# A minibinder against the UreE N-terminal domain

The starting design is a 67-residue minibinder that lays strands and a helix against its target, the UreE urease accessory N-terminal domain-containing protein from an unclassified Cenarchaeum.

Target: MYDVIRLDTILDDTTNTKNLDVISLDRVQMQKSRIRHQSKKGYDMGIDLPVGMTLYNGIILQGDGHIVTIQQMPELVCVIQMPRNVAPSTLVLLGHILGNLHRPIDIQNNQILLPIQDVSEEATFRRILNRLDIDDIAVEMRVFVPHNNANVSGHA

Starting design: MEILREEEFPKLNIRLKVYREGDRIYFVMENPSGSMRPAREISADDPELEKDAERFFELARKAAERQ

Predicted complex (target, then binder):
């Protein structure tokens, strides 16, 4: 604690420079309100968010004379493009299958997104979706944030 | 440990590695502080090793281009 730079203040997203120091965190670490991590410039830092605040990709933090931005690490994400005329029953079946895999999902822009564990799962999901007549899928490496309703781990 | 392939992606602020330890191959993603997040572990005998490694780095290259 005493040897660690404490970041306890959230700065507005006014803009700022792209030369800020960075702390890079994975999705699980982004869920924590208190975490110790080394910055890109090598400083040992403790993040200690104000009550009720959560980290998000690009948030800017300040403390002890330092300003850093938090960057979420990308991960492998399967992106499923839903056909324009997909039957509701097909959507229910897909949701059931994905739920059985216990994977978080996001839904936006007529797409369903979910993290996958490795590149070999691409073929697995193509087979599953092909049986539902869904063939427009891709795998991308990108920042993934679960849909609000899918994030029910008990934080406000 | 033997590093088989390694590449930095500065726009993503990560480094990808494929390394061997014994008869296992590990695919990992590192952040700048050196913390690792394993993406996959497979047997060194896996016939898909070369294909999966190339796909792993290809996806990162494509993501970096979108930045």
């Amino acid at each position: 604690m005493y040897d660690v730079i404490r970041l306890d203040t959230i700065l507005d997203d006014t803009t700022n420079t792209k030369n800020l120091d960075v702390i890079s965190l994975d999705r699980v670490q982004m869920q924590k309100s208190r975490i110790r991590h080394q910055s890109k410039k090598g400083y040992d830092m403790g993040i200690d968010l104000p009550v009720g605040m959560t980290l998000y990709n690009g948030i800017i933090l300040q403390g002890d004379g330092h300003i850093v931005t938090i960057q979420q690490m990308p991960e492998l994400v399967c992106v499923i493009q839903m056909p324009r005329n997909v039957a509701p029953s097909t959507l229910v079946l897909l949701g059931h299958i994905l739920g059985n895999l216990h994977r978080p999902i996001d839904i936006q822009n007529n797409q369903i997104l979910l993290p996958i564990q490795d590149v070999s799962e691409e073929a697995t999901f193509r087979r599953i979706l092909n049986r539902l007549d869904i063939d427009d899928i891709a795998v991308e490496m990108r920042v993934f944030v679960p849909h609000n309703n899918a994030n029910v781990s008990g934080h406000a | 440990m033997e590093i088989l392939r390694e590449e930095e992606f500065p726009k993503l602020n990560i480094r990808l590695k494929v390394y061997r330890e014994g008869d296992r191959i590990y695919f990992v993603m590192e952040n700048p502080s050196g913390s690792m997040r394993p993406a996959r572990e497979i047997s060194a005998d896996d016939p898909e090793l070369e294909k999966d490694a190339e796909r792993f780095f290809e996806l990162a290259r494509k993501a970096a281009e979108r930045q």

The binder's strands and loops meet the target's Ser24, Gln38, Lys40, Met73 and Pro74, while its helix covers the target's Val119, Val139 and Met141. All structures and binding changes here are computed, and none is confirmed by measurement.

Each mutant is built on and compared with the reference, the best design so far. Mutations always refer to the binder.

## The helix and neighbouring sheet

Q: The binder's loop residue Ser33 touches the target's Gln38, while helix residues Asp52 and Ala63 meet the target's Val119 and Met141. What is the predicted outcome of S33D, D52Y and A63V?

A: A large reduction. No reliable complex emerges, so contacts cannot explain it or single out a mutation.

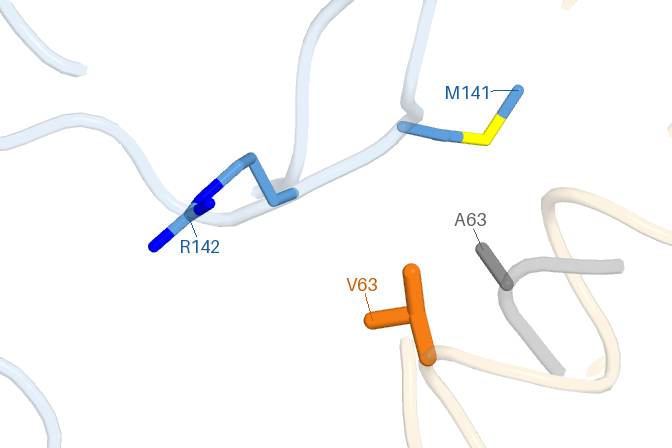
A63V beside the target's Met141 and Arg142, with the old side chain gray, the new one orange and target residues blue. The close-ups each come from a single predicted structure, whose polar contacts are dashed; the discussion ignores those that don't recur across predictions.

Q: The binder's Pro32 rests on the target's Lys40, its Arg40 pairs with the target's Asp118, and its Leu59 touches the target's Val139. Would P32I, R40P and L59W be expected to beat the reference?

A: No, they fall far short, leaving the binder's placement uncertain. Proline may disrupt its strand, and tryptophan may crowd the helix face.

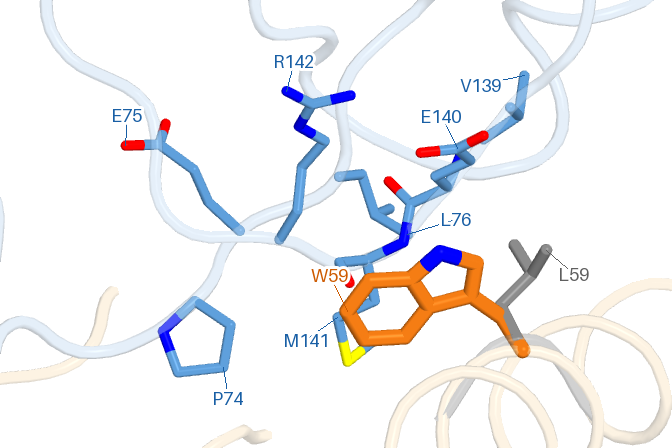
L59W, overlaid on the reference pose, near the target's Leu76, Val139 and Met141.

## The central strands and loops

Q: The binder's Leu12 grazes the target's Gln71 and Pro74, its Asn13 hydrogen-bonds to the target's Lys40 and Gln71, and its Met29 touches the target's Met73, Pro74 and Met141. With L12A, N13R and M29I, would predicted binding suffer?

A: Yes. Ala12 only brushes Pro74, Arg13 keeps Gln71 but loses Lys40, and Ile29 retains only Met141. The branched isoleucine may lack methionine's reach.

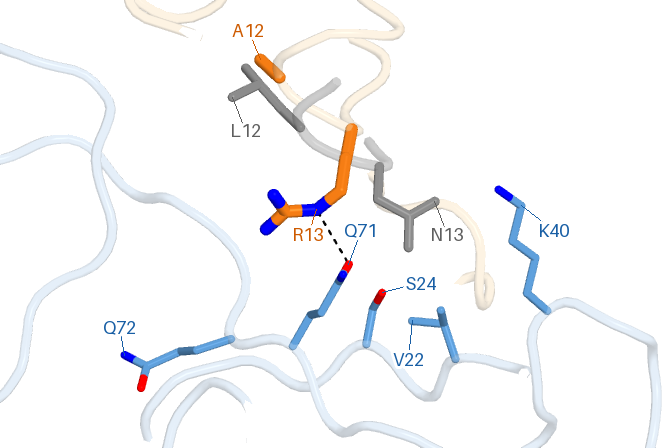
N13R and L12A near the target's Lys40 and Gln71.

Q: The binder's Asn31 bonds to the backbone of the target's Ser24 and touches its Met73. The binder's Pro32 meets the target's Lys40, and its Phe56 covers the target's Val119 and Met141. What is the computed outcome of N31K, P32M and F56L?

A: A large reduction. Lys31 adds hydrogen bonds to the target's Gln29 and His37, but Met32 makes no lasting contact and Leu56 shifts to the target's Leu76. The binder's Asn13 also changes partners, suggesting a disturbed fit.

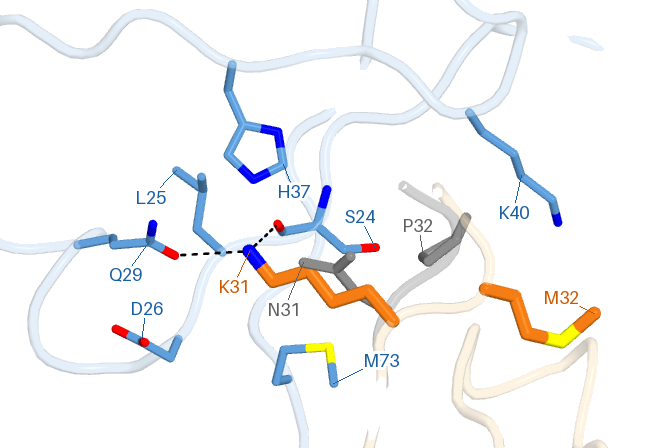
N31K and P32M near the target's Ser24, Gln29, His37 and Lys40.

Q: The binder's Ser33 and Ala63 touch the target's Gln38 and Met141, and its Arg37 pairs with the target's Glu75 near its Arg27. Would S33D, R37E and A63N be expected to beat the reference?

A: No, they fall far short, with no dependable pose. The new glutamate might be repelled by the target's Asp26 and Glu75.

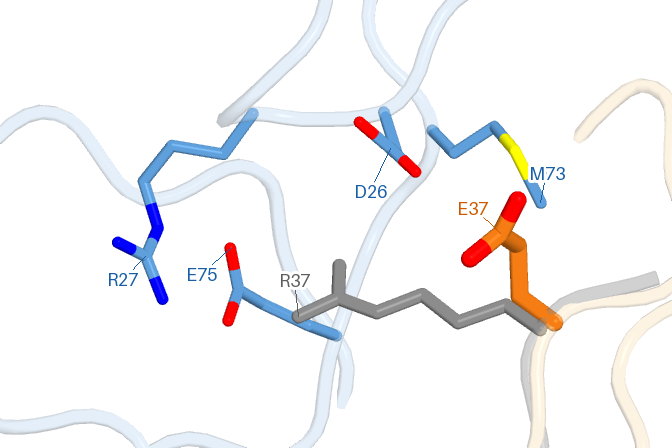
R37E, overlaid on the reference pose, near the target's Asp26, Arg27 and Glu75.

Q: The binder's Asn31 and Arg66 bond to the target's backbone at Ser24 and Met141, and its Asp52 touches the target's Val119. With N31L, D52Y and R66W, would predicted binding suffer?

A: Yes, severely, and the complex is uncertain. Leucine's side chain cannot hydrogen-bond, which may contribute.

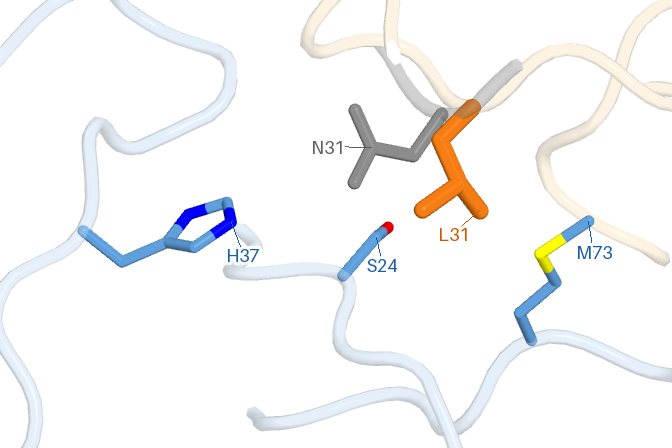
N31L beside the target's Ser24, His37 and Met73.

Q: The binder's Leu12 skims the target's Gln71 and Pro74, while its Ser33 and Asp52 meet the target's Gln38 and Val119. What is the modelled outcome of L12S, S33T and D52V?

A: A large reduction, with no trustworthy pose to explain it. Valine's poor fit to helices is one possibility.

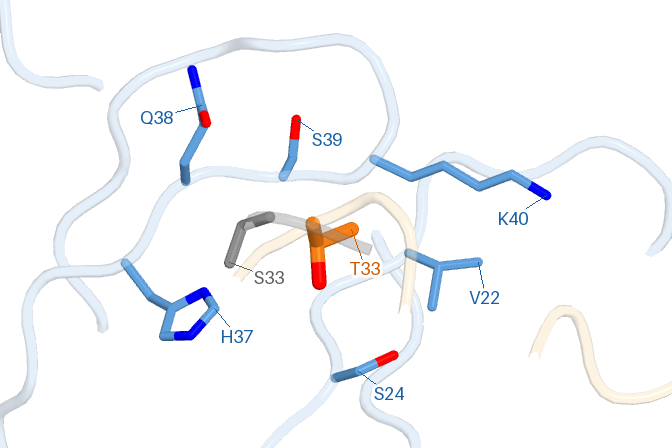
S33T near the target's His37, Gln38 and Lys40.

## Around the target's Met141 and Ser24

Q: The binder's strand residue Leu16 brushes the target's Met141, and its Leu59 touches the target's Val139. Would L16F and L59V be expected to beat the reference?

A: No, they fall far short and give no convincing complex. Resizing these hydrophobic residues may upset how helix and sheet fit together.

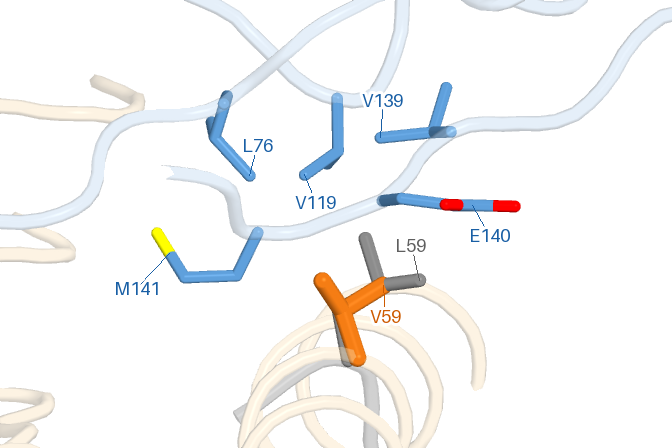
L59V near the target's Leu76, Val139 and Met141.

Q: The binder's loop residue Lys11 has no lasting target contact, and its Asn31 meets the target's Ser24 and Met73. With K11E and N31D, would predicted binding suffer?

A: No, it improves, and this mutant becomes the reference. Glu11 stays clear of the target. Asp31 keeps both neighbours but trades the Ser24 backbone bond for one to the target's His37, while the binder's Arg37 switches from the target's Glu75 to its Asp26 and Gln29. A short acceptor may suit this spot, since the mutant with the longer Lys31 also reaches His37 yet fares badly. Neither mutation is tested alone.

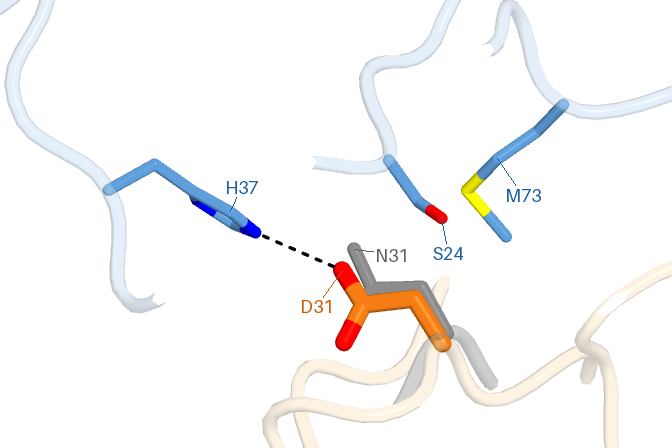
N31D beside the target's Ser24, His37 and Met73.

Q: The binder's Met29 spans the target's Met73, Pro74 and Met141, and its Asp52 touches the target's Val119. What is the predicted outcome of M29I and D52L?

A: A reduction. Leu52 adds the target's Ser120, but Ile29 again keeps only Met141, which may outweigh that gain.

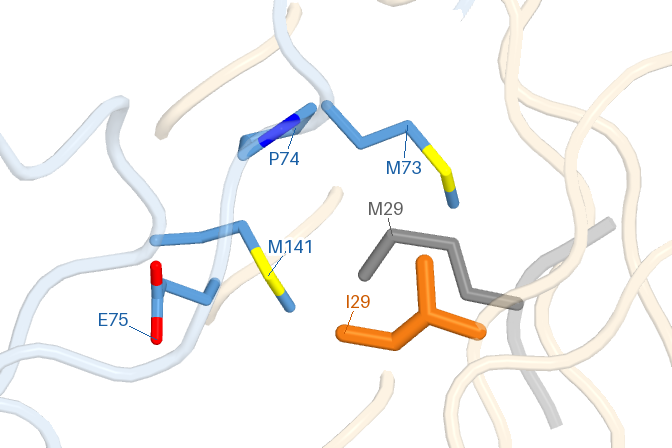
M29I near the target's Met73, Pro74 and Met141.

Q: The binder's Met29 spans that same patch, while its Phe56 and Leu59 now touch the target's Met141 and Val139. Would M29F, F56Y and L59I be expected to beat the reference?

A: No, they fall short. Tyr56 leaves Met141 and bonds to the backbone of the target's Val119, and Ile59 broadens its contacts. However, Phe29 loses Met73 and Pro74 just as isoleucine does, suggesting that methionine's flexibility matters.

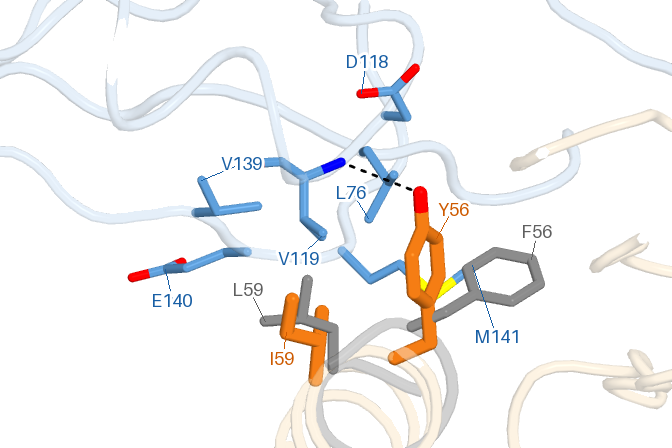
L59I and F56Y near the target's Leu76, Val119, Val139 and Met141.

## The fourth strand and the helix face

Q: The binder's Arg37 meets the target's Asp26, Gln29 and Met73, its Arg40 touches the target's Asp118, and its Ile42 has no stable partner. With R37H, R40F and I42K, would predicted binding suffer?

A: No, it improves, and all these mutations enter the reference. The binder's His37 hydrogen-bonds to Asp26 and still touches Met73, which its Met29 releases. Phe40 covers the target's Leu76, Asp118 and Val119, and Lys42 forms a salt bridge with Asp118. The ring plausibly buries hydrophobic surface while lysine supplies the complementary charge.

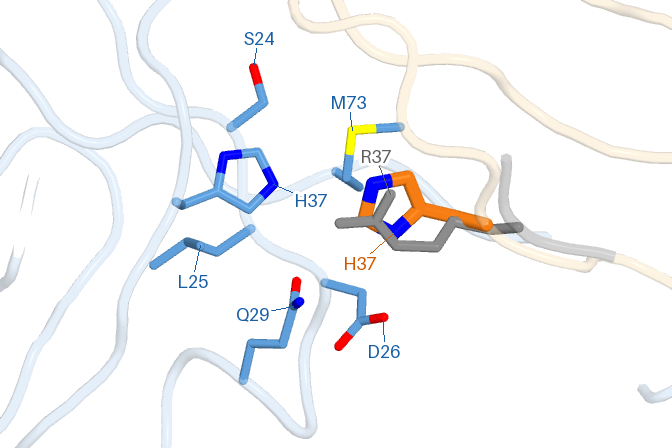
R37H near the target's Asp26, Gln29 and Met73.

Q: The binder's Leu16, Leu59 and Ala60 all adjoin the target's Met141, Leu16 only faintly, and Leu59 also meets its Val139. What is the computed outcome of L16M, L59G and A60V?

A: A large reduction. Val60 keeps Met141, but Met16 loses touch and Gly59 merely grazes it. Glycine probably leaves a cavity and loosens the helix.

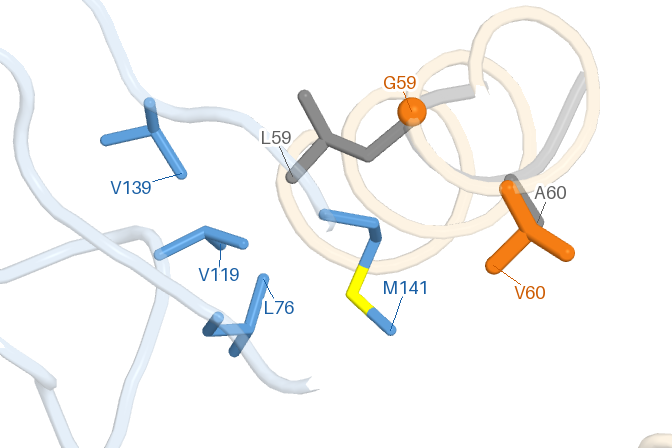
L59G and A60V near the target's Val139 and Met141.

Q: The binder's Phe40 covers the target's Leu76, Asp118 and Val119, and its Ala63 touches the target's Met141. Would F40L and A63I be expected to beat the reference?

A: No, they fall short. Leu40 misses Val119, perhaps being too small. Ile63 keeps Met141, but its bulk may be why the binder's Arg66 loses its backbone bond there.

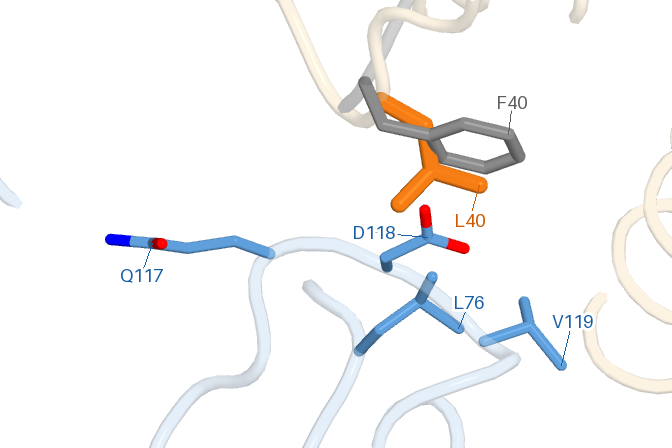
F40L near the target's Leu76, Asp118 and Val119.

Q: Besides Phe40 on that patch, the binder has Asp52 touching the target's Val119 near its like-charged Asp118, and Arg66 bonding to the target's Met141 backbone. With F40L, D52N and R66M, would predicted binding suffer?

A: Yes. Asn52 removes the charge conflict and keeps Val119, but Met66 disengages and Leu40 retains only Asp118. Both Leu40 mutants point toward the ring's value, though neither isolates it.

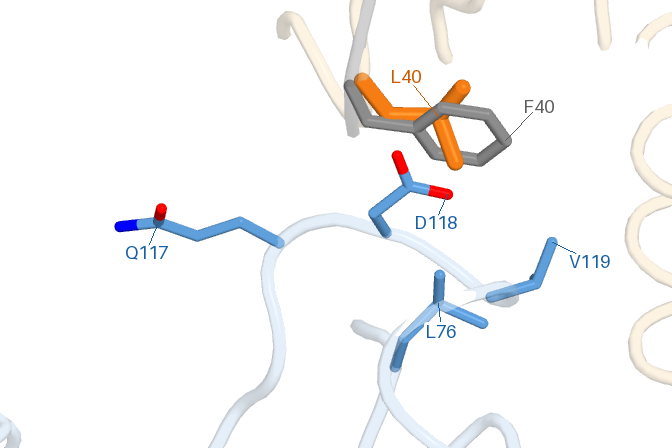
F40L beside the target's Leu76, Gln117, Asp118 and Val119.

## The polar rim

Q: The binder's Asn13 hydrogen-bonds to the target's Lys40 and Gln71, and its Arg66 to the target's Met141 backbone. What is the predicted outcome of N13Q and R66Q?

A: No meaningful shift, so the reference stays. Gln13 keeps only Gln71, and Gln66 has no lasting contact. The lost bonds appear dispensable, perhaps because water replaces them.

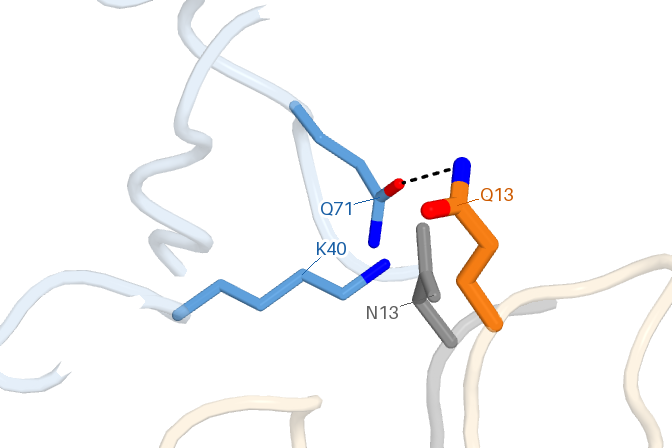
N13Q near the target's Lys40 and Gln71.

## What the target wants

The best design carries K11E, N31D, R37H, R40F and I42K. It is predicted to bind far better than the start, with a confidently modelled interface.

Final design: MEILREEEFPELNIRLKVYREGDRIYFVMEDPSGSMHPAFEKSADDPELEKDAERFFELARKAAERQ

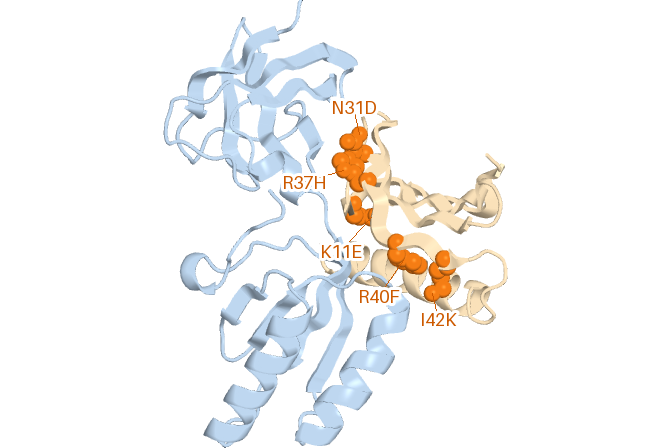
The final complex, with the target pale blue, the binder pale orange and side chains differing from the start as orange spheres.

The predictions favor a hydrophobic centre over the target's Pro74, Val139 and Met141, supplied by the binder's flexible Met29, its Phe56 and Leu59, and its small Ala60 and Ala63. They also favor an aromatic ring at binder position 40 over the target's Leu76 and Val119, with a positive charge at binder position 42 for the target's Asp118.

On the polar side, they favor a short acceptor at binder position 31 for the target's His37, and histidine at binder position 37 for the target's Asp26. Binder positions 13 and 66 tolerate glutamine.

The predictions discourage branched or aromatic residues at binder position 29, resizing its Leu59, and enlarging its helix alanines. Every mutant altering the binder's Pro32, Ser33 or Asp52 also fares worse. Because mutations always come in groups, these preferences remain inferences.